# A helical minibinder against a bacterial VOC family protein

The starting design was an 81-residue minibinder with three helices, set against strands and loops of its target, a bacterial VOC family protein.

Target sequence: MKILKQTTLLLLLVASSVFSQSIKPHTIAIVVSDIEVSEKWYADVLQMQPFKQMLFPEYDGLKIHFLKNDSFRLELMEKNSSFAISKYVEDYDINKSPLIGFSKIAFSVDDIESEFNRISNHNVNVFMGITEDKQFHSKFFIIKDPDGNSVQFIQDLVD

Starting binder: MSNEEEFQAEFRAFLRKGKKMAKESSGGSMSYDDALLELAQEKVEELAEKLAEMEANGDDPEDIEKADDRFTSYFYFALYL

Predicted starting complex, target first:
């Protein structure tokens, strides 16, 4: 009786799990100034594989490159008409007068010391070295991608 | 001619058709980009129907993949248009 009751509860939990769904990250899309530079940077830094390109050179120089790993996809887009914020805002400083919009992307890592050493071998622009966040019991570092976007790496500390 | 070269030739013709369509609209009510969006949506629908027929007929997987690449190209063009 006791074993059968526990088996029935496990089957109900599994069935409940199968019919439940959750929102998960799928694709991050980034407009870039130089798609070849950004593709290599993200492939190396995030250990992603390029897998598709779509080229429309006669329409505004449009290029779209796709990368993936086991967790998510990255979609890079370049147009001749794309521009950096510095075209319209002299001396732009996100720490003083930030543009309203997405500010950074962040990823979990299991071993932040090892990941920082690996990433540092790619000559990346380090904005903040490994820093402890006591509020959230984590360590993180922040780098800048080729266009100055913030990319953060976070290790949640486990007691 | 490679598949990529075939697509680029087709895409140039697509752009010319969109330019003609926008030019012929009365009073300039349709922009070039509006015309291209309408044509791309038509292309996506046409290719979706073609893919369904090719699968039902058991067509060559390589031909199906080529048609799927065309569908995907016009679909993403419309997204970034």
């Amino acid at each position: 009786m006791k074993i059968l009751k526990q088996t029935t509860l496990l089957l109900l939990l599994v069935a409940s799990s199968v019919f439940s769904q959750s929102i998960k990250p799928h694709t991050i899309a980034i407009v870039v100034s130089d798609i070849e530079v950004s593709e290599k940077w993200y492939a190396d830094v995030l250990q992603m594989q390029p897998f598709k390109q779509m080229l429309f050179p006669e329409y505004d120089g449009l290029k779209i490159h796709f990368l993936k790993n086991d967790s998510f996809r990255l979609e890079l887009m370049e147009k001749n008409s794309s521009f950096a914020i510095s075209k319209y805002v002299e001396d732009y400083d996100i720490n003083k007068s930030p543009l309203i919009g997405f500010s950074k992307i962040a990823f979990s890592v299991d071993d932040i010391e090892s990941e920082f050493n690996r990433i540092s071998n790619h000559n990346v622009n380090v904005f903040m070295g490994i820093t402890e966040d006591k509020q959230f019991h984590s360590k993180f570092f922040i780098i800048k991608d080729p266009d100055g976007n913030s990319v953060q790496f976070i290790q949640d500390l486990v007691d | 001619m490679s598949n990529e070269e075939e697509f680029q030739a087709e895409f140039r013709a697509f752009l010319r058709k969109g330019k003609k369509m926008a030019k012929e609209s009365s009073g300039g009510s349709m922009s070039y980009d509006d015309a291209l969006l309408e044509l791309a949506q038509e292309k996506v629908e046409e290719l979706a129907e073609k893919l369904a027929e090719m699968e039902a007929n058991g067509d060559d997987p390589e031909d199906i993949e080529k048609a799927d690449d065309r569908f995907t190209s016009y679909f993403y063009f419309a997204l970034y248009l």

The binder's first and second helices surrounded target Phe56, Glu58 and Tyr59, while its third lay across target strand residues including Met54, Leu62, Ile64, Phe66, Glu75 and Met77. All structures here, and all gains, losses and ties, were computed rather than measured. Each step mutated the best design so far, and its mutations were kept only if the variant came out ahead. Mutated residues are always the binder's.

## Arg12Glu and Tyr80Leu

Arg12, in the first helix, lay against target Glu58. Tyr80, in the third, packed on target Leu62, Ile64, Glu75 and Met77 and hydrogen-bonded to Glu75, while its backbone bonded to target Lys79. The variant came out far behind in the prediction, with no reliable binding pose. Placing an acid beside Glu58 and removing the tyrosine ring could each have contributed.

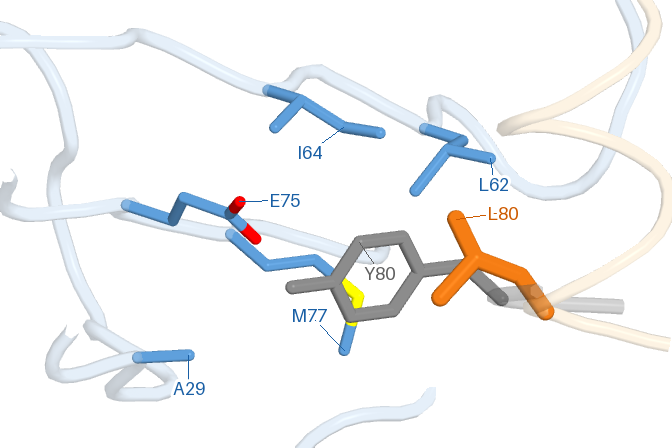
Tyr80Leu near target Leu62, Ile64, Glu75 and Met77, with the old side chain gray, the new one orange and target residues blue. Here and below, any dashes link polar atoms that lie close in one sampled model; a bond that most other predictions lack is treated as absent in the text.

## Ser73Trp and Leu81His

Ser73, in the third helix, grazed target Met54 and Phe56, and the terminal Leu81 rested on target Tyr59. The prediction put this pair behind. Trp73 covered target Met54, Leu55 and Phe56, and His81 kept Tyr59 and added a backbone hydrogen bond to target Lys79. Binder Tyr76 gained target Glu75, but binder Tyr80 stopped packing on it and binder Phe77 lost target Leu62. The bulky indole may have displaced its neighbours.

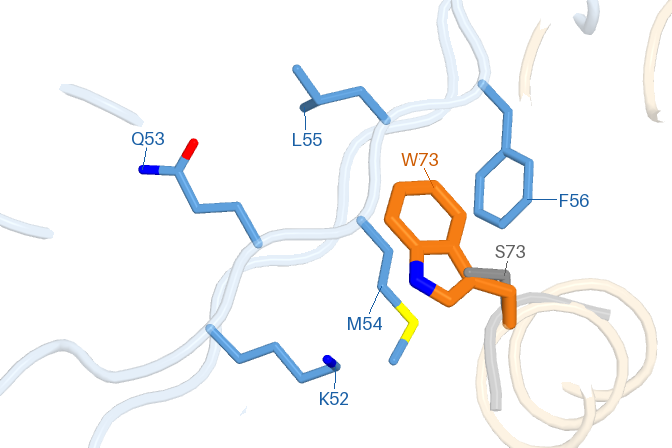
Ser73Trp beside target Met54, Leu55 and Phe56.

## Glu10Ala and Leu79Gln

Neither Glu10 in the first helix nor Leu79 in the third touched the target consistently. This variant came out ahead in the prediction and became the best design so far. The new residues also stayed clear of the target, although binder Tyr76 now packed on target Glu75. Any benefit was probably indirect, perhaps through alanine's preference for helices or a more polar surface at position 79.

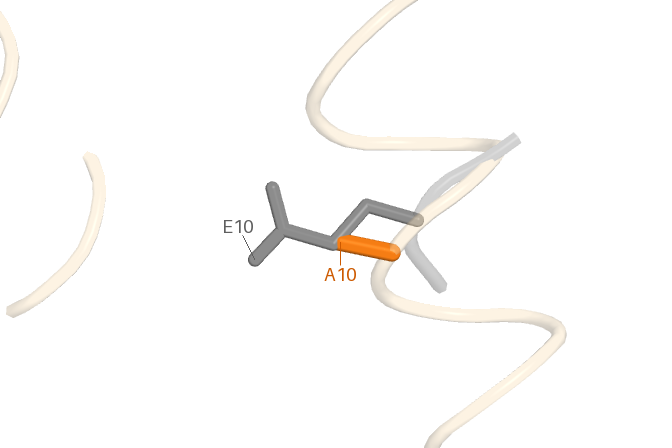
Glu10Ala, with no target residue close enough to be drawn.

## Arg12Asn and Phe77Val

Arg12 touched target Glu58, and Phe77, in the third helix, spanned target Phe56, Tyr59 and Leu62. With both replaced, the design fell far behind in the prediction. Asn12 still met Glu58, but without a complementary charge, and Val77 reached only Phe56. Valine was probably too short to fill the hydrophobic space the ring had occupied.

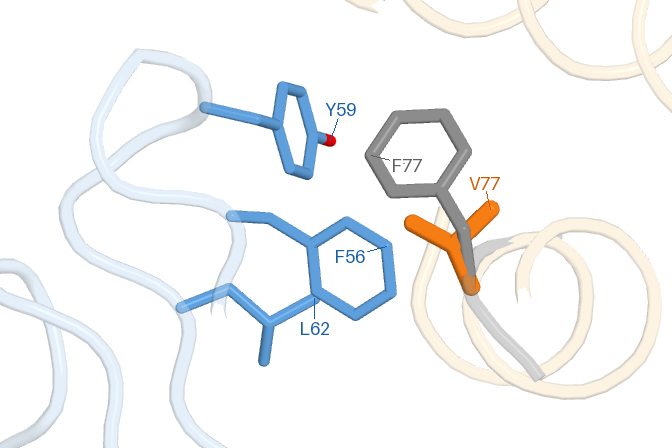
Phe77Val near target Phe56, Tyr59 and Leu62.

## Phe7Tyr and Leu36Pro

Phe7, in the first helix, packed on target Phe56, and Leu36, in the second, on target Tyr59. The predicted result lay far behind, and no dependable pose emerged. Proline lacks the backbone NH that a helix needs and may have distorted the fold, though the added hydroxyl at position 7 could also have mattered.

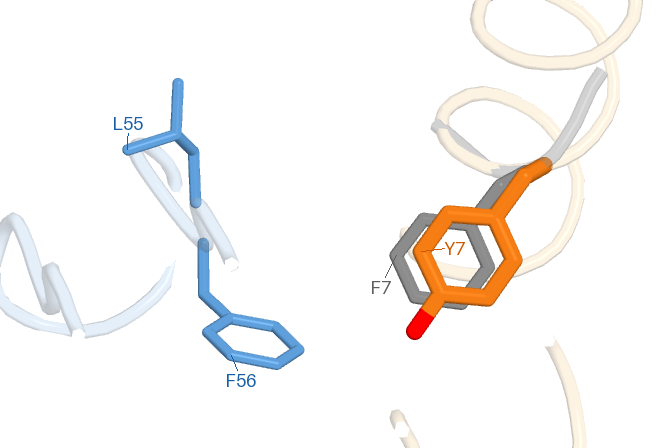
Phe7Tyr near target Leu55 and Phe56, with the variant laid onto the earlier design's pose.

## Leu15Met and Tyr80Val

Leu15, in the first helix, touched target Glu58, while Tyr80 covered the target patch around Ile64 and bonded to Glu75. These mutations came out behind in the prediction. Met15 reached both Glu58 and Tyr59, but Val80 kept only target Leu62 and Met77 and lost the hydrogen bonds. Binder Phe11, Ser73 and Tyr76 also lost contacts, suggesting that the interface had loosened beyond the shortened side chain.

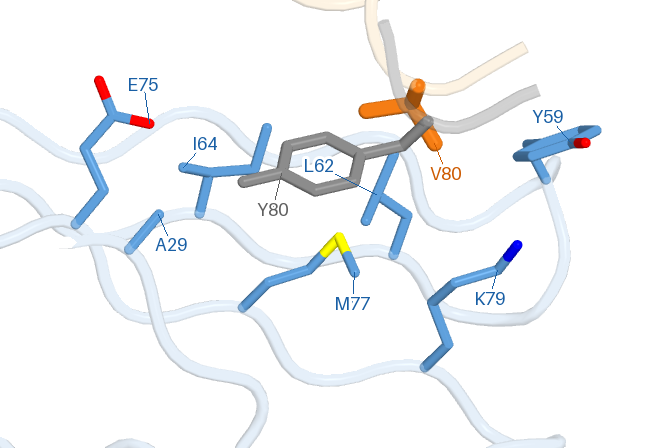
Tyr80Val near target Leu62, Ile64, Glu75 and Met77.

## Thr72Asn and Phe77Tyr

Thr72, in the third helix, packed on target Met54, and Phe77 on target Phe56, Tyr59 and Leu62. The prediction left the variant far behind. Asn72 scarcely reached Met54, and although Tyr77 retained the old ring's partners, binder Tyr80 lost Leu62. These modest shifts did not fully explain the drop; a hydroxyl in a nonpolar site and asparagine's weak helix preference were possible costs.

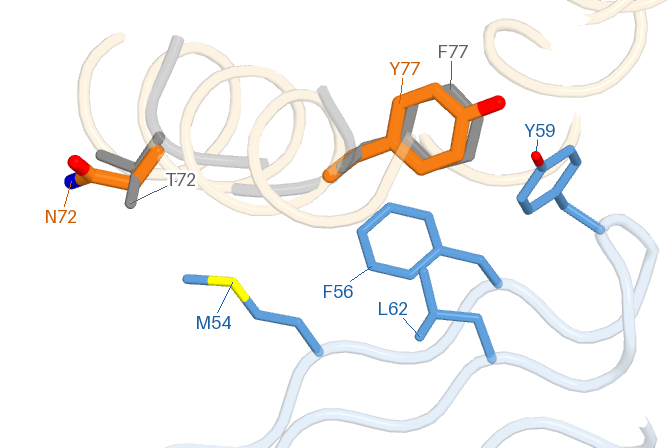
Phe77Tyr and Thr72Asn with target Met54, Phe56, Tyr59 and Leu62.

## Leu15Asp and Tyr80Phe

Leu15 lay against target Glu58, and Tyr80 hydrogen-bonded to target Glu75 amid its hydrophobic contacts. This pair finished far behind in the prediction, without a trustworthy pose. Phenylalanine has no hydroxyl to offer Glu75, and aspartate may have been repelled by Glu58. The value of the hydroxyl alone therefore remained unknown.

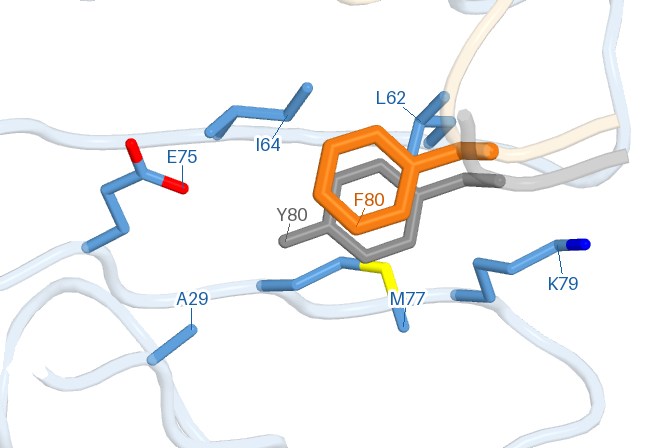
Tyr80Phe near target Leu62, Ile64, Glu75 and Met77.

## Arg12His and Leu36Gln

Arg12 rested on target Glu58 and Leu36 on target Tyr59. Their replacement set the design behind in the prediction. His12 packed on Glu58 and hydrogen-bonded to it, but Gln36 made no lasting target contact, and binder Ser73 and Phe77 lost target Phe56 and Leu62, respectively. The new bond apparently did not make up for the lost nonpolar packing.

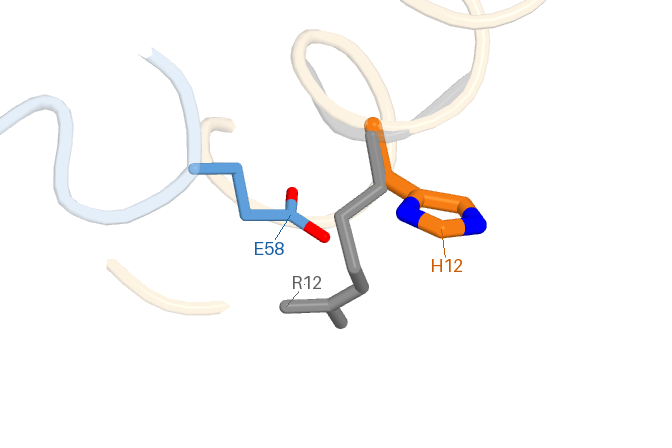
Arg12His beside target Glu58.

## Thr72Ser and Ser73Arg

In the third helix, Thr72 packed on target Met54 and Ser73 on target Phe56. The prediction placed this variant ahead, and both mutations were carried forward. Ser72 only brushed Met54, while Arg73 took over packing against it. Arginine's long chain can cover a hydrophobic residue while leaving its charged tip in water, which may have suited this site, but neither mutation was tested alone.

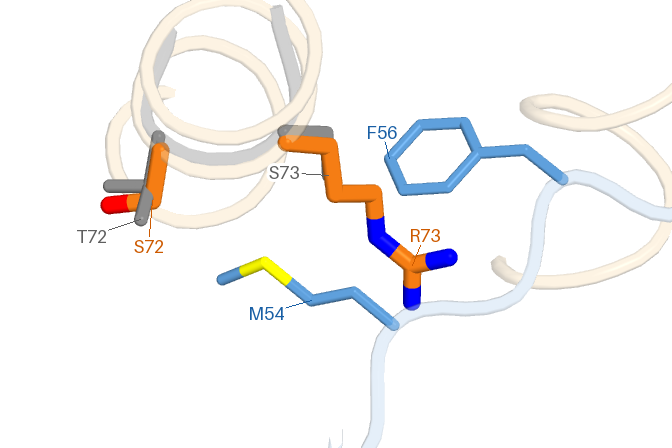
Ser73Arg and Thr72Ser beside target Met54 and Phe56.

## Leu36Phe and Tyr76Phe

Leu36 touched target Tyr59, and Tyr76, in the third helix, packed on target Met54, Phe66 and Glu75. The variant trailed far behind in the prediction. Phe36 still met Tyr59, and Phe76 kept Met54 and Phe66 but lost Glu75. The tyrosine hydroxyl may have suited that acidic neighbour, or the larger residue at 36 may have crowded the binder.

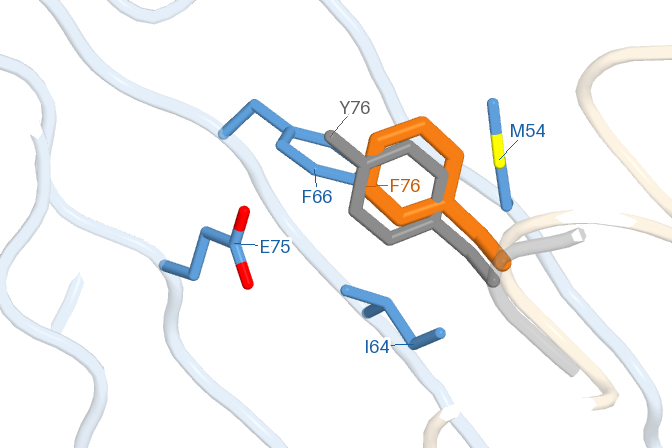
Tyr76Phe near target Met54, Ile64, Phe66 and Glu75.

## Arg12Lys and Asp34Glu

In the best design so far, Arg12 both packed on target Glu58 and formed a salt bridge with it. Asp34, in the second helix, had no steady target partner. The predicted outcome was about level, so neither mutation was kept. Lys12 retained the packing without the salt bridge, Glu34 stayed off the target, and binder Arg73 gained target Phe56. A long, positive side chain seemed sufficient at position 12.

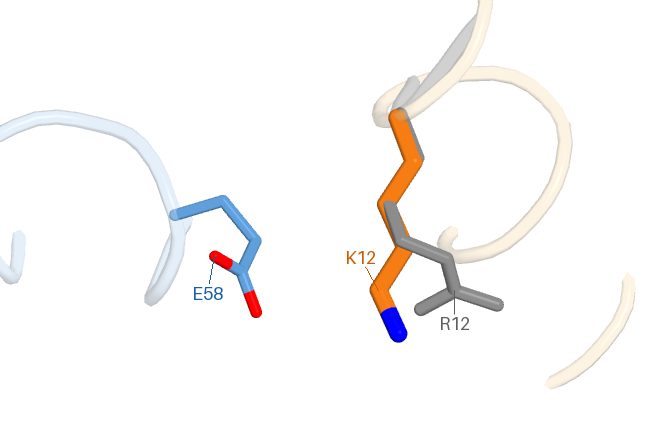
Arg12Lys beside target Glu58.

## Arg12Lys and Ser31Thr

The same replacement of Arg12, the partner of target Glu58, was paired with a change at Ser31, a loop residue with no regular target contact. The prediction again showed a near tie, and the best design so far stood. Lys12 packed on Glu58 and Thr31 made no steady contact, reinforcing the inference that the salt bridge itself was dispensable.

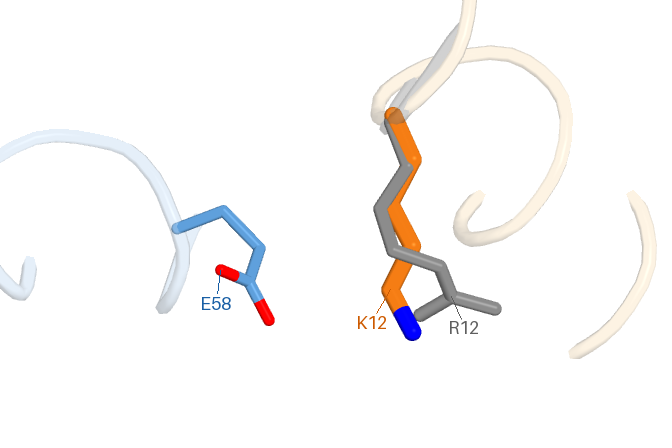
Arg12Lys and target Glu58.

## Arg73Met and Tyr80Glu

Arg73 lay on target Met54, and Tyr80 spanned the target from Leu62 to Glu75 and Met77. This combination came out behind in the prediction. Met73 touched both Met54 and Phe56. Glu80 held target Leu62, Ile64 and the backbone bond to Lys79, but lost Met77 and Glu75, and binder Tyr76 lost Glu75 too. A carboxylate was probably a poor substitute on a hydrophobic patch bordered by an acid.

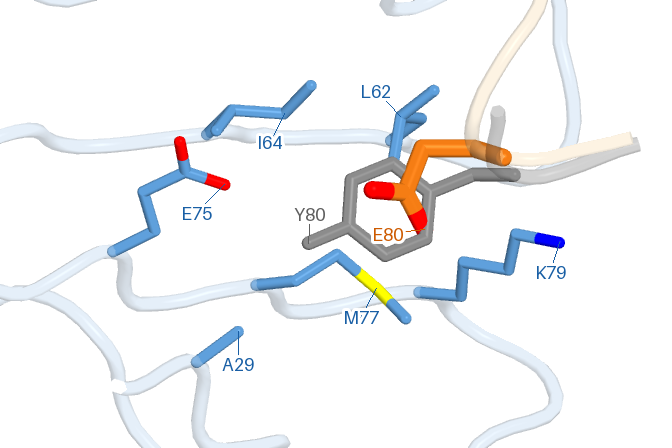
Tyr80Glu near target Leu62, Ile64, Glu75 and Met77.

## Tyr80Thr and Leu81Asp

At the binder's C-terminus, Tyr80 bonded to target Glu75 and Lys79, and Leu81 packed on target Tyr59. Changing both dropped the design far behind in the prediction. Thr80 still touched target Leu62, Ile64 and Met77 but made neither bond, and binder Tyr76 lost Glu75. Asp81 exchanged packing on Tyr59 for a hydrogen bond. Small polar residues probably buried too little of this surface.

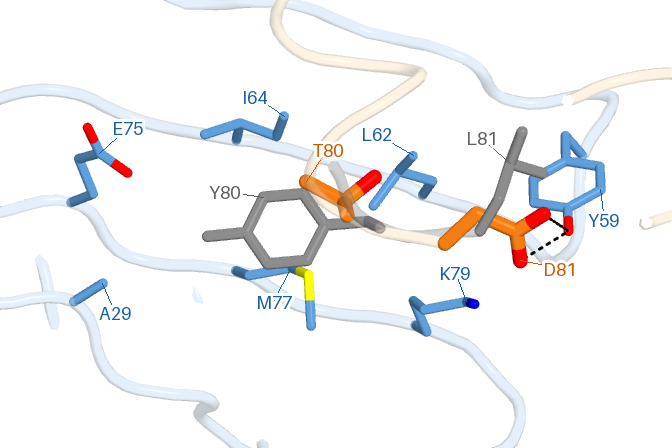
Tyr80Thr and Leu81Asp near target Tyr59, Leu62, Ile64, Glu75 and Met77.

## Phe7Ile and Ser72Ala

Phe7 packed on target Phe56, whereas Ser72 only skimmed target Met54. The prediction ranked the variant far behind. Ile7 lost steady contact with the target, Ala72 remained marginal, and binder Arg73 picked up Phe56. Losing the ring-to-ring contact at position 7 seemed the likelier cause.

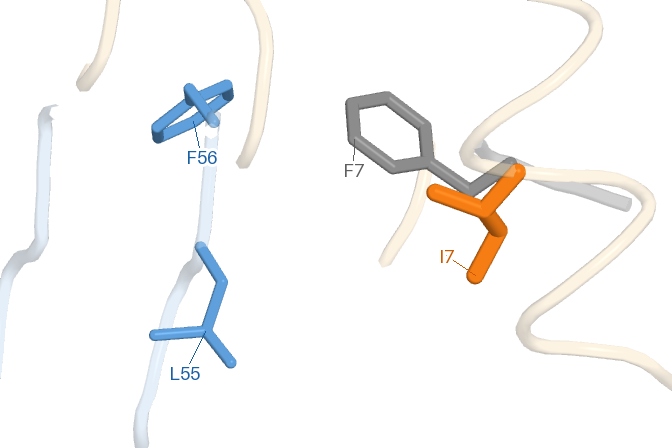
Phe7Ile near target Leu55 and Phe56.

## Leu36Ala and Tyr80Glu

Leu36 packed on target Tyr59, and Tyr80 was hydrogen-bonded to target Glu75. This design ended far behind in the prediction. Ala36 hardly reached Tyr59, although binder Tyr32 now touched it. Glu80 kept the hydrophobic partners but brought its negative charge close to Glu75, which binder Tyr76 no longer contacted. Repulsion and a poorly filled space beside Tyr59 may have acted together.

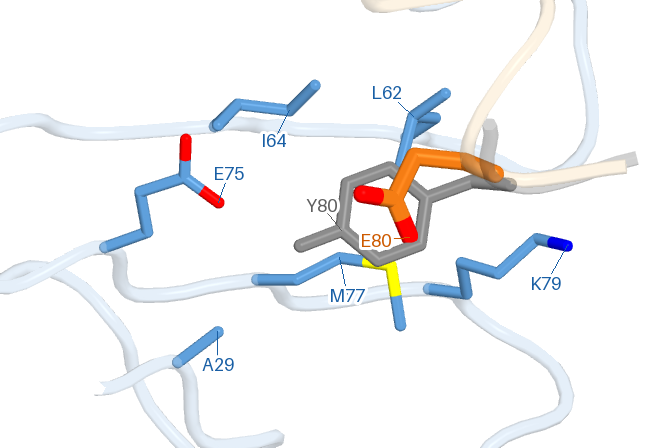
Tyr80Glu with target Leu62, Ile64, Glu75, Met77 and Lys79.

## Asp33Ala and Phe77Met

Asp33, in the second helix, packed on target Tyr59 and hydrogen-bonded to it, while Phe77 linked target Phe56, Tyr59 and Leu62. The pair fell behind in the prediction. Ala33 had no steady target contact, and Met77 of the binder reached only Phe56. Both mutations withdrew support from Tyr59, a plausible reason for the loss.

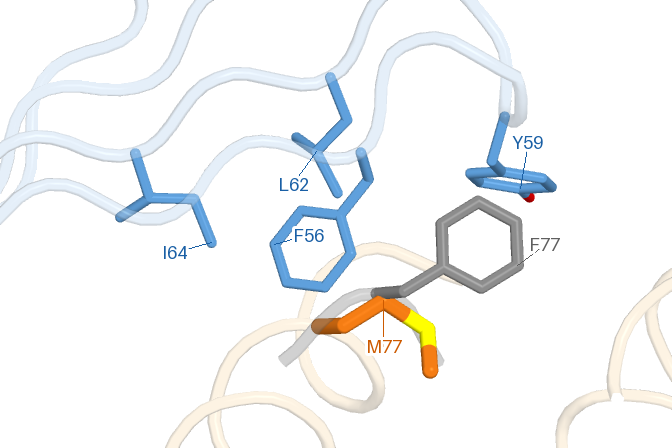
Phe77Met near target Phe56, Tyr59, Leu62 and Ile64.

## Arg73Leu and Tyr76Lys

Arg73 and Tyr76 both lay on target Met54, and Tyr76 also touched target Phe66 and Glu75. The variant came out far behind in the prediction, with no credible pose. Lysine might have complemented Glu75, but probably could not replace a ring over Met54 and Phe66. The contribution of Leu73 could not be separated.

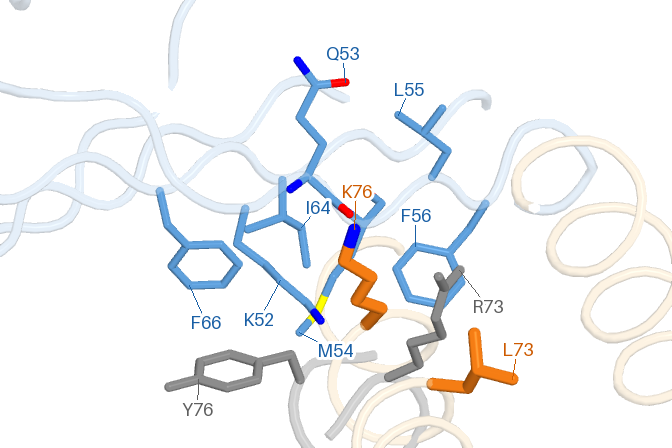
Tyr76Lys and Arg73Leu near target Met54, Phe56 and Phe66, with the variant laid onto the earlier design's pose.

## The best design overall

The best design carried Glu10Ala, Leu79Gln, Thr72Ser and Ser73Arg. It came out ahead of the start in the prediction, with a confidently modelled interface.

Final binder: MSNEEEFQAAFRAFLRKGKKMAKESSGGSMSYDDALLELAQEKVEELAEKLAEMEANGDDPEDIEKADDRFSRYFYFAQYL

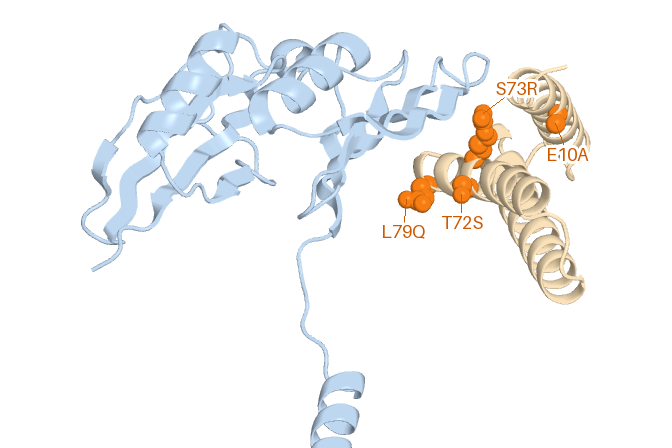
The final complex, with the target pale blue, the binder pale orange and side chains that differ from the start as orange spheres.

## What the target wants

The predictions favored a binder with aromatic residues over the target's hydrophobic surface: Phe7 on target Phe56, Phe77 across target Phe56, Tyr59 and Leu62, and Tyr76 and Tyr80 on the patches bordering target Glu75. Every variant replacing one of these came out behind, even with another aromatic residue, although each also carried a second mutation.

Around target Tyr59, they favored the binder's Leu15, Leu36 and Leu81, with Asp33 as a hydrogen-bond partner. Target Glu58 was best served by arginine or lysine at position 12, and target Met54 by Arg73 alongside Ser72. The binder's Phe11, Gln8 and Asp69, never mutated, supplied further packing, a hydrogen bond to the backbone of target Leu55 and a salt bridge to target Lys52.

The predictions argued against acids facing target Glu58 or Glu75, proline within a helix, and smaller residues in place of the interface rings. They favored keeping that core intact and adjusting the positions around it.